# Reshaping a minibinder against a cupredoxin domain-containing protein

Our target, a cupredoxin domain-containing protein from a Gemmatimonadota bacterium: MSRASRRFFIAVATVLTLEACGDDILAPVEGTVFVSITDNAFQPETVAVSLGGSVRWTNQGTTLHSVVQDDGLWHSELLSPTWWFDVRFDDPGTFPYHCTLHQEAGTVIVQ

Our starting minibinder, 77 residues long: MIIFLVEFISKGGDEGYLYYDTDNGKFIAVIEMPSVTITDQLSKEELLNYEKMSDRYMHYFSKKILKKFKKVVKKVQ

Co-folded model of the target and the binder:
């Protein structure tokens, strides 16, 4: 059998063994910095996180919001009330961001 | 419980992974870029109706990827 046949068998076996994931990608990593999205603000407006650390935005308002880095480095999709968006930062810097729907703006400082 | 569904390449060329959260009935997309790794949530409704969504709301997903997602999403339940 060719290498293609072996790859196909492996792919089928992977599908058949769709496993319950023990990794909890829903739980914030220890040390995650949290930002609340209200209907008119990011709270806190400015946060600092260590290199390799994460920020989690949660929409605690009543309308749709988004989290979009001003220079296009990262984007959430539209966030319904209660939904969250998580970013792990692997490069240092200062990252201003905004909501595409409203005037709220914030900043993540990674160092 | 989180179930891995499919691996994909984002519109920007980065490695991505789609998961299903059985407890909350939501889909989770993880995209690994050189400077950041993002995790975002998607609903079944969004993925089943991707053609009606604005391109500005699907920053990481090409139409080809969304078509593939729709097929996988229909098989989960």
């Amino acid at each position: 059998m060719s290498r293609a046949s072996r790859r196909f068998f492996i792919a089928v076996a992977t599908v058949l063994t769709l496993e319950a994931c023990g990794d909890d990608i829903l739980a914030p990593v220890e040390g995650t910095v949290f930002v609340s999205i209200t209907d008119n603000a990011f709270q806190p407006e400015t946060v600092a996180v260590s290199l390799g650390g994460s920020v989690r935005w949660t929409n605690q308002g009543t309308t749709l919001h988004s989290v979009v880095q001003d220079d296009g480095l990262w984007h959430s999709e539209l966030l319904s009330p209660t939904w969250w968006f998580d970013v792990r930062f692997d490069d240092p810097g200062t990252f201003p961001y905004h909501c595409t729907l409203h005037q709220e703006a914030g900043t993540v400082i990674v160092q | 419980m989180i179930i891995f569904l499919v691996e994909f390449i984002s519109k920007g060329g980065d490695e991505g992974y789609l998961y299903y959260d059985t407890d909350n009935g939501k889909f989770i997309a993880v995209i690994e870029m050189p400077s950041v790794t993002i995790t975002d949530q998607l609903s079944k409704e969004e993925l089943l109706n991707y053609e009606k969504m604005s391109d500005r709301y699907m920053h990481y997903f090409s139409k080809k990827i969304l078509k593939k997602f729709k097929k996988v999403v229909k098989k989960v339940q």

The site has three parts. The target's Thr82–Phe89 strand pairs with the binder's fourth strand, its Leu73–Leu79 loop meets a binder loop, and its helical Ile25 and Leu26 rest against the binder's first three strands.

All the structures and binding outcomes we discuss are computed, and none is measured. Each mutant is compared with the parent, the best design so far.

## 1. Ser54→Gln

Ser54→Gln leaves predicted affinity essentially unchanged. Neither side chain makes lasting contact with the target from this binder loop, so the longer amide apparently has nothing to engage. The starting design remains the parent.

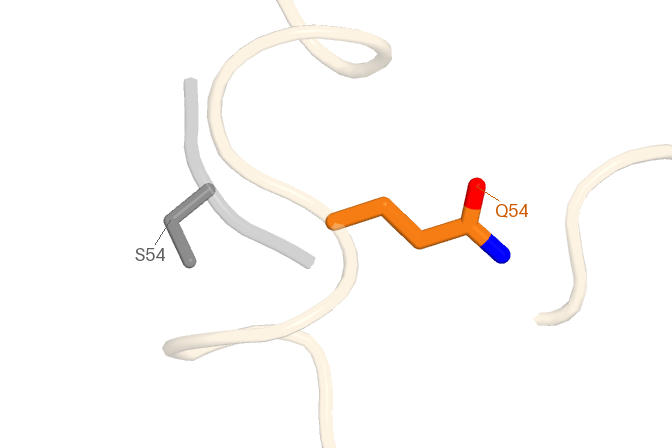
Ser54→Gln, with the old side chain gray and the new one orange; target residues, blue in these close-ups, are too distant to appear here. Dashes in these pictures mark polar contacts in a single prediction; the text goes by what most predictions agree on, which may be fewer bonds.

## 2. Lys26→Phe

Lys26→Phe is predicted to weaken binding. On the binder's third strand, lysine lies against target Trp83, a contact phenylalanine loses. A flexible, positively charged chain may suit that indole better than a rigid ring does. Binder Asp40 also ends up near the like-charged target Glu77.

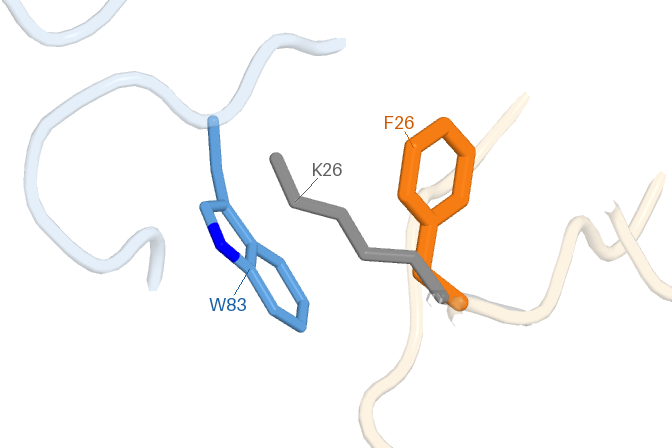
Lys26→Phe beside target Trp83.

## 3. Phe4→Val/Leu5→Gln/Ile28→Val/Leu42→Val

With Phe4→Val/Leu5→Gln/Ile28→Val/Leu42→Val, the modelled interaction gets weaker. The binder moves, and Val42 on its fourth strand no longer reaches target Glu77. Val28 adds contact with target Trp84, but binder Ile2 leaves target Ile25 and Leu26, and binder Lys26 leaves Trp83. We cannot assign the loss to any one substitution.

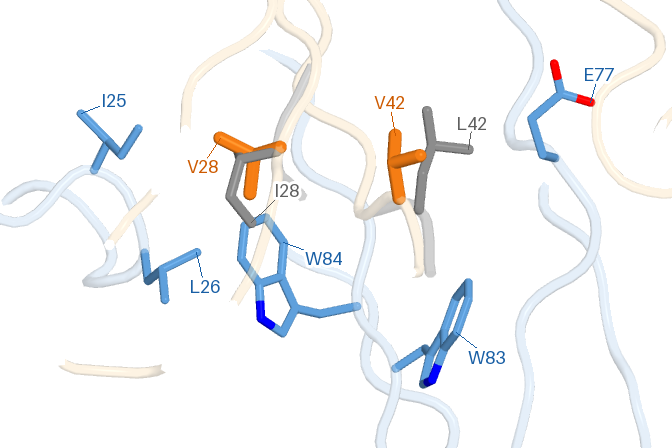
Ile28→Val and Leu42→Val with target Ile25, Leu26, Glu77, Trp83 and Trp84.

## 4. Met33→Gln

Met33→Gln is expected to reduce affinity. Both side chains, on the binder's third strand, only graze target Leu73, yet the binder settles differently. The contacts do not explain this result.

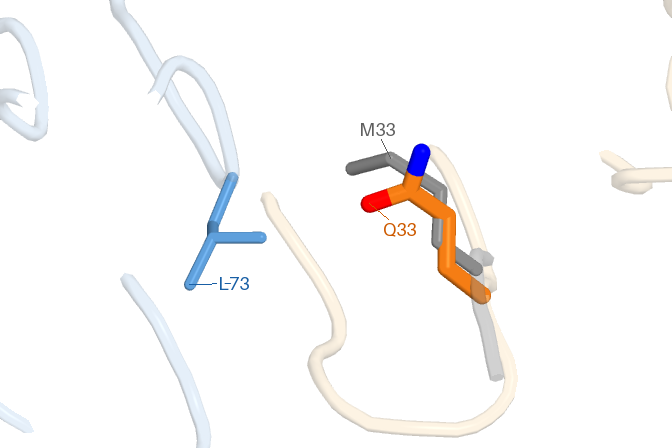
Met33→Gln near target Leu73.

## 5. Asp21→Glu/Pro34→Ile/Ser35→Asp/Gln41→Leu

Asp21→Glu/Pro34→Ile/Ser35→Asp/Gln41→Leu is predicted to impair binding severely, and no reliable complex emerges. In the parent, binder Ser35 forms a backbone hydrogen bond with target Asp90 and touches Asp91, so another acid there could be repelled. Binder Gln41 and Asp21 also give contacts that may suffer, with the target's tryptophans 83 and 84 and its Leu26, respectively.

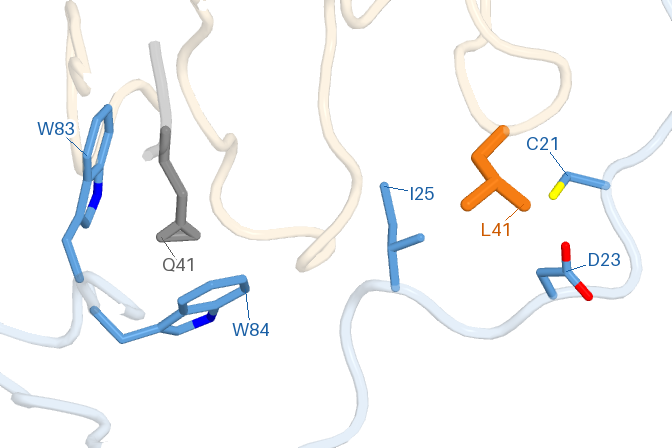
Gln41→Leu, laid onto the parent's pose, with target residues including Trp83 and Trp84.

## 6. Thr39→Ser

Thr39→Ser is predicted to diminish binding sharply. Serine keeps the contact with target Trp84 and the backbone hydrogen bond to Asp86, but the binder shifts and its Tyr57 loses target Leu78. Only a methyl group is missing. Since β-branched residues favor extended backbones, threonine may be what steadies this pairing strand.

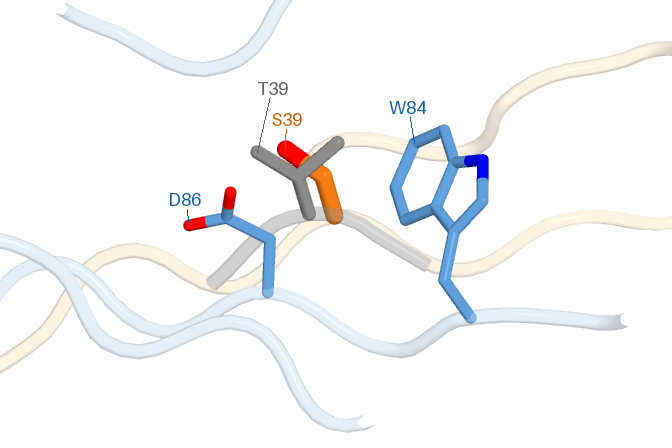
Thr39→Ser with target Trp84 and Asp86.

## 7. Ile28→Val

Ile28→Val, now alone, makes little difference to predicted binding, and the parent stays. The shorter side chain keeps target Ile25 and gives up Leu26. This suggests that mutant 3 owes its result to the other substitutions or to their combination.

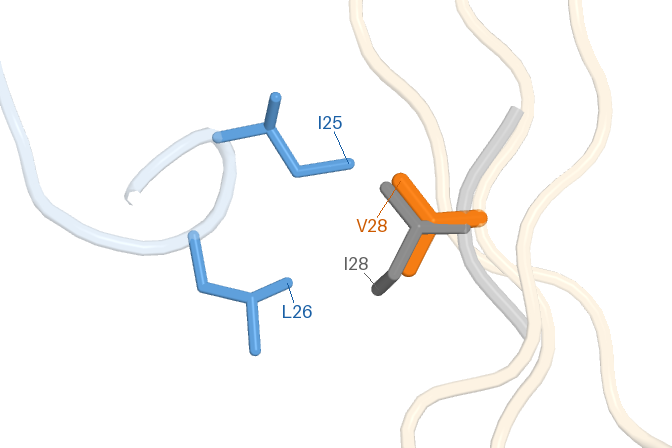
Ile28→Val against target Ile25 and Leu26.

## 8. Ser35→Thr/Ile38→Tyr/Gln41→Asn/Leu42→Met

Ser35→Thr/Ile38→Tyr/Gln41→Asn/Leu42→Met is expected to reduce affinity greatly. The complex is too uncertain to read, so we reason from the parent. There, binder Ile38 nestles against target Phe85 and Val87, where tyrosine might be too bulky. The other substitutions, all in or beside the pairing strand, could also contribute.

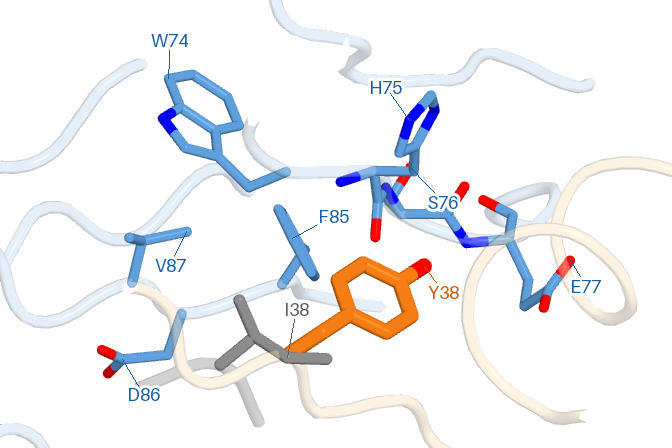
Ile38→Tyr, laid onto the parent's pose, with target residues including Trp74, Phe85 and Val87.

## 9. Met1→Val/Ile2→Lys/Asp21→Tyr/His59→Ser

The modelled interaction gets much weaker with Met1→Val/Ile2→Lys/Asp21→Tyr/His59→Ser. Binder Ile2 touches target Cys21, Ile25 and Leu26, while lysine holds none of them, plausibly because a charge suits this greasy patch poorly. As the binder repositions, Tyr21 meets target Ile25 instead of Leu26, and Ser59 lacks histidine's contacts with target His75 and Glu77. These effects cannot be separated here.

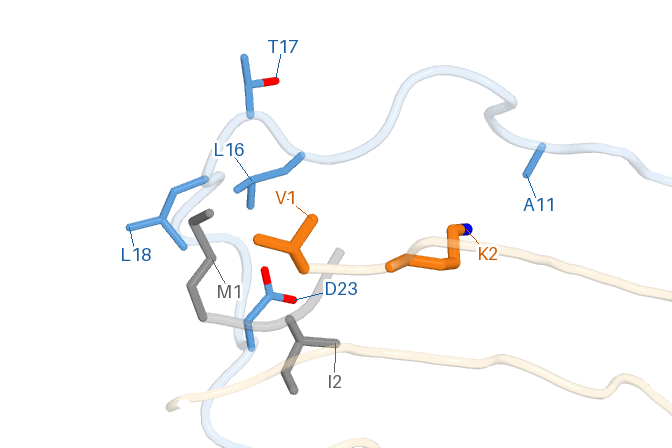
Ile2→Lys and Met1→Val, with the old binder laid onto the new pose, near target Ala11, Leu16, Thr17, Leu18 and Asp23.

## 10. Ile2→Leu

Predicted affinity holds about steady with Ile2→Leu, which is not carried forward. Leucine loses the backbone hydrogen bond to target Cys21, but touches Gly22 and still covers Ile25 and Leu26. Hydrophobic coverage seems to matter more here than that bond.

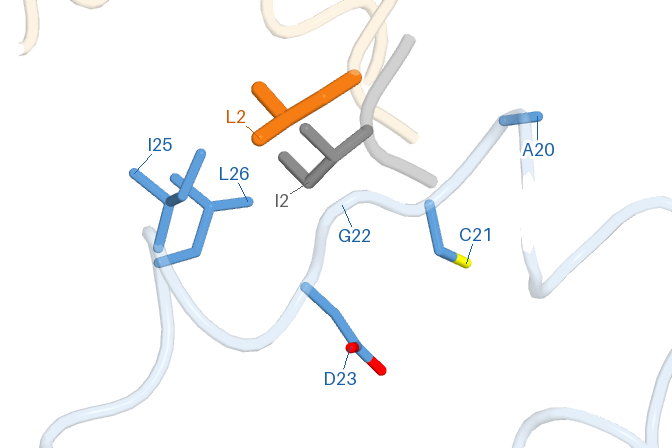
Ile2→Leu with target residues including Cys21, Gly22, Ile25 and Leu26.

## 11. Val36→Asn/Gln41→Phe/Glu46→Lys/Tyr60→Phe

Val36→Asn/Gln41→Phe/Glu46→Lys/Tyr60→Phe is predicted to weaken binding drastically, leaving no dependable placement. In the parent, binder Val36 sits among target Trp74, Val87 and Phe89, an unwelcoming place for a polar amide. Phe60 also lacks the hydroxyl that Tyr60 offers to the backbone of target His75. Either could contribute, though neither is isolated.

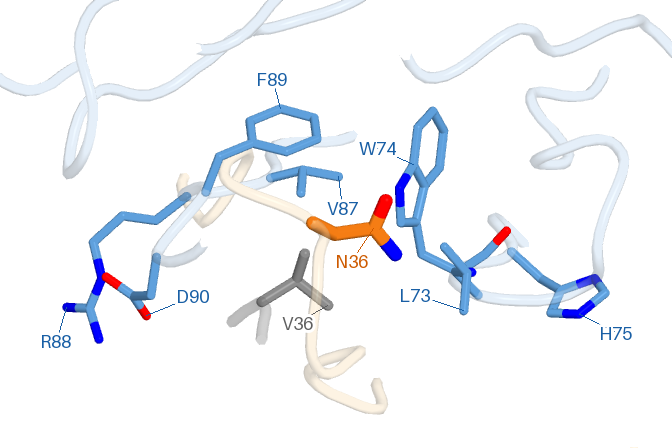
Val36→Asn, laid onto the parent's pose, with target residues including Trp74, Val87 and Phe89.

## 12. Ile2→Met/Ile38→Val/Tyr60→Leu/Phe61→Leu

Ile2→Met/Ile38→Val/Tyr60→Leu/Phe61→Leu is predicted to impair binding. Met2 still covers target Ile25 and Leu26, and Val38 still meets Phe85 and Val87. The clearer change is in the binder's loop: as the complex rearranges, Leu60 loses tyrosine's hold on target His75, and Tyr57 and His59 lose contacts too. New ones from binder Ser54 and Arg56 apparently do not compensate.

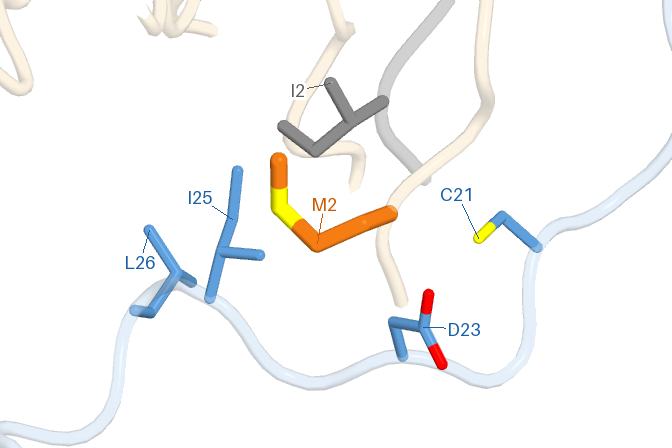
Ile2→Met with target Cys21, Asp23, Ile25 and Leu26.

## 13. Tyr19→Arg

For Tyr19→Arg, the modelled interaction gets weaker. Tyrosine on the binder's second strand leans on target Ile25, whereas arginine finds no lasting partner. An aromatic face probably suits that nonpolar side chain better than a charged group does.

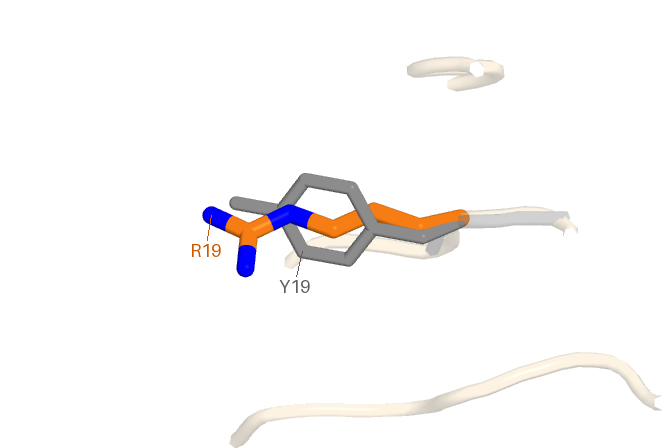
Tyr19→Arg, with the old binder laid onto the new pose and no target residue near enough to draw.

## 14. Asp21→Ile

Asp21→Ile is expected to reduce affinity substantially. You might think isoleucine a natural partner for target Leu26, and that contact does persist. But the binder shifts, and its Tyr57, His59 and Tyr60 lose contacts with target Leu78 and His75, although binder Arg56 now hydrogen-bonds to His75. The local contact does not explain these distant changes.

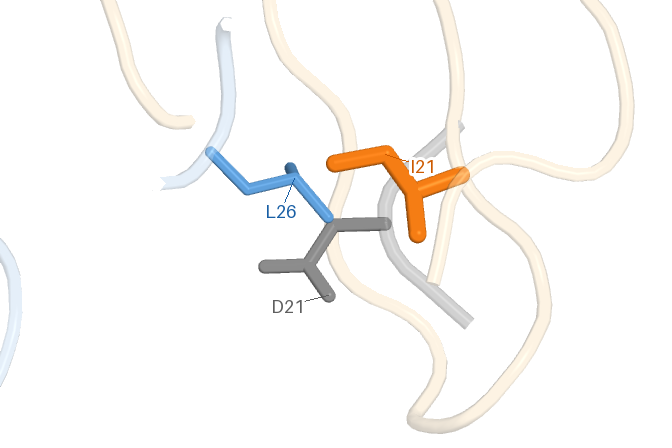
Asp21→Ile beside target Leu26, with the old binder laid onto the new pose.

## 15. His59→Ser

His59→Ser, this time alone, is predicted to improve binding, and this mutant becomes the parent. Histidine lies against target His75 and hydrogen-bonds through its backbone to Glu77, while serine only brushes them. Lost contacts do not explain a gain, but a smaller residue may let the binder's loop settle more comfortably. The same substitution was in mutant 9, a reminder that a combination says little about each member.

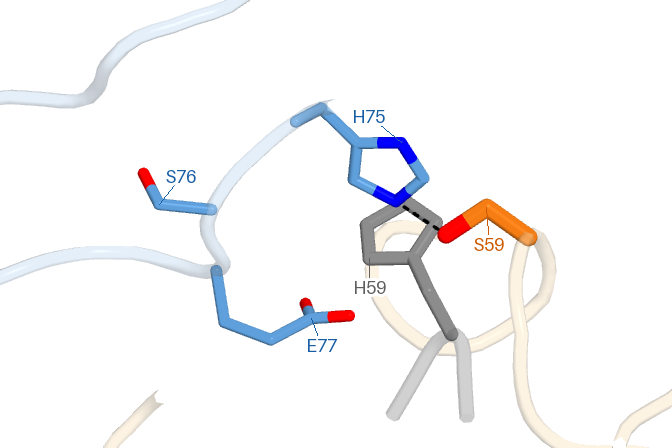
His59→Ser with target His75, Ser76 and Glu77.

## 16. Val36→Tyr/Thr37→Tyr/Ser43→Phe/Arg56→Asn

Val36→Tyr/Thr37→Tyr/Ser43→Phe/Arg56→Asn is predicted to diminish binding greatly, with no trustworthy arrangement of the chains. In the parent, binder Val36 fills its hydrophobic niche and Thr37 pairs with target Arg88, so large rings could crowd this strand. Binder Ser43 and Arg56 touch target Trp83 and Leu78, respectively, and those contacts are also at risk.

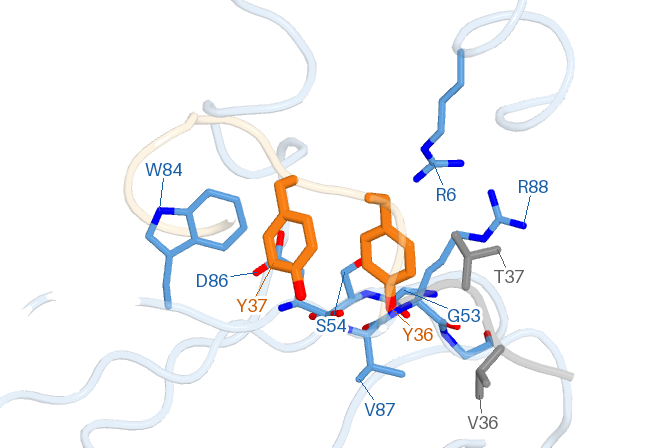
Val36→Tyr and Thr37→Tyr, laid onto the parent's pose, with target residues including Val87, Arg88 and Phe89.

## 17. Asp55→Gly/Arg56→Leu/Tyr57→Phe/Met58→Phe

Asp55→Gly/Arg56→Leu/Tyr57→Phe/Met58→Phe is predicted to boost binding, and we carry it forward. In the parent, this binder stretch does little beyond Arg56 touching target Leu78. Now Leu56 rests against target Glu77 and Leu78, and its backbone bonds to His75. Phe57, where tyrosine only skimmed Glu77, contacts target Ser76, Glu77 and Phe85 and pairs backbones with Ser76. Both phenylalanines hydrogen-bond to Glu77 through their backbones.

Glycine's flexibility and the removal of an acid near Glu77 may help, but credit belongs to the whole set. The predicted gain comes despite binder Glu46 approaching target Glu77.

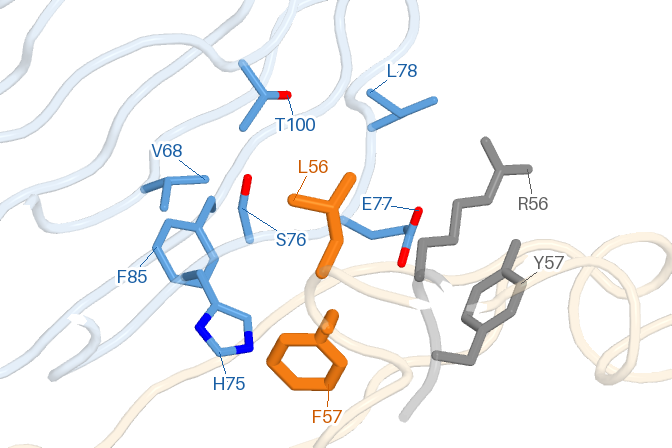
Tyr57→Phe and Arg56→Leu, with the old binder laid onto the new pose, among target residues including His75, Ser76, Glu77, Leu78 and Phe85.

## What this target wants

The best design overall carries Asp55→Gly/Arg56→Leu/Tyr57→Phe/Met58→Phe/His59→Ser. It is predicted to bind far more strongly than the starting design, with a confidently modelled interface.

Its sequence: MIIFLVEFISKGGDEGYLYYDTDNGKFIAVIEMPSVTITDQLSKEELLNYEKMSGLFFSYFSKKILKKFKKVVKKVQ

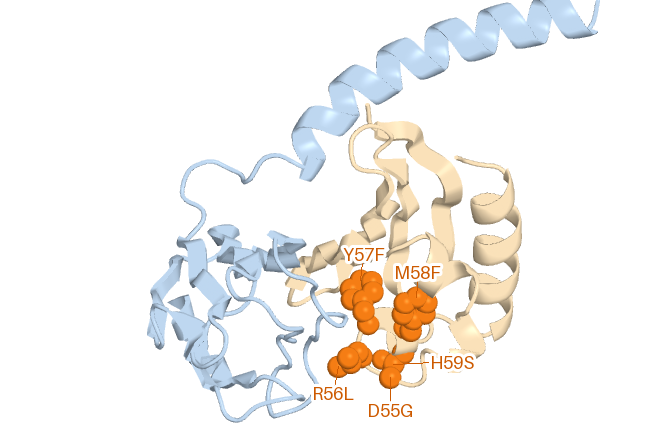
The final complex, with the target pale blue, the binder pale orange and the side chains that differ from the start as orange spheres.

The predictions favor an intact pairing strand across binder positions 35–42. That means compact hydrophobes at 36 and 38 for the target's Trp74, Phe85, Val87 and Phe89, threonine at 37 facing Arg88, and threonine rather than serine at 39. Binder Gln41 and Lys26 cover target Trp83.

Against target Ile25 and Leu26, they favor aliphatic side chains at binder positions 2 and 28, with some latitude in shape, along with Tyr19 and Asp21. Against the target's His75–Leu78 loop, they favor hydrophobic residues at 56–58 with backbones free to hydrogen-bond, preceded by glycine and followed by a small Ser59 and by Tyr60.

They argue against arginine at 19, isoleucine at 21, phenylalanine at 26 and glutamine at 33. More tentatively, since the evidence comes from combinations, they discourage a charge at 2, an acid at 35, polar or bulky residues at 36, large rings at 37 and 38, and losing Tyr60's hydroxyl.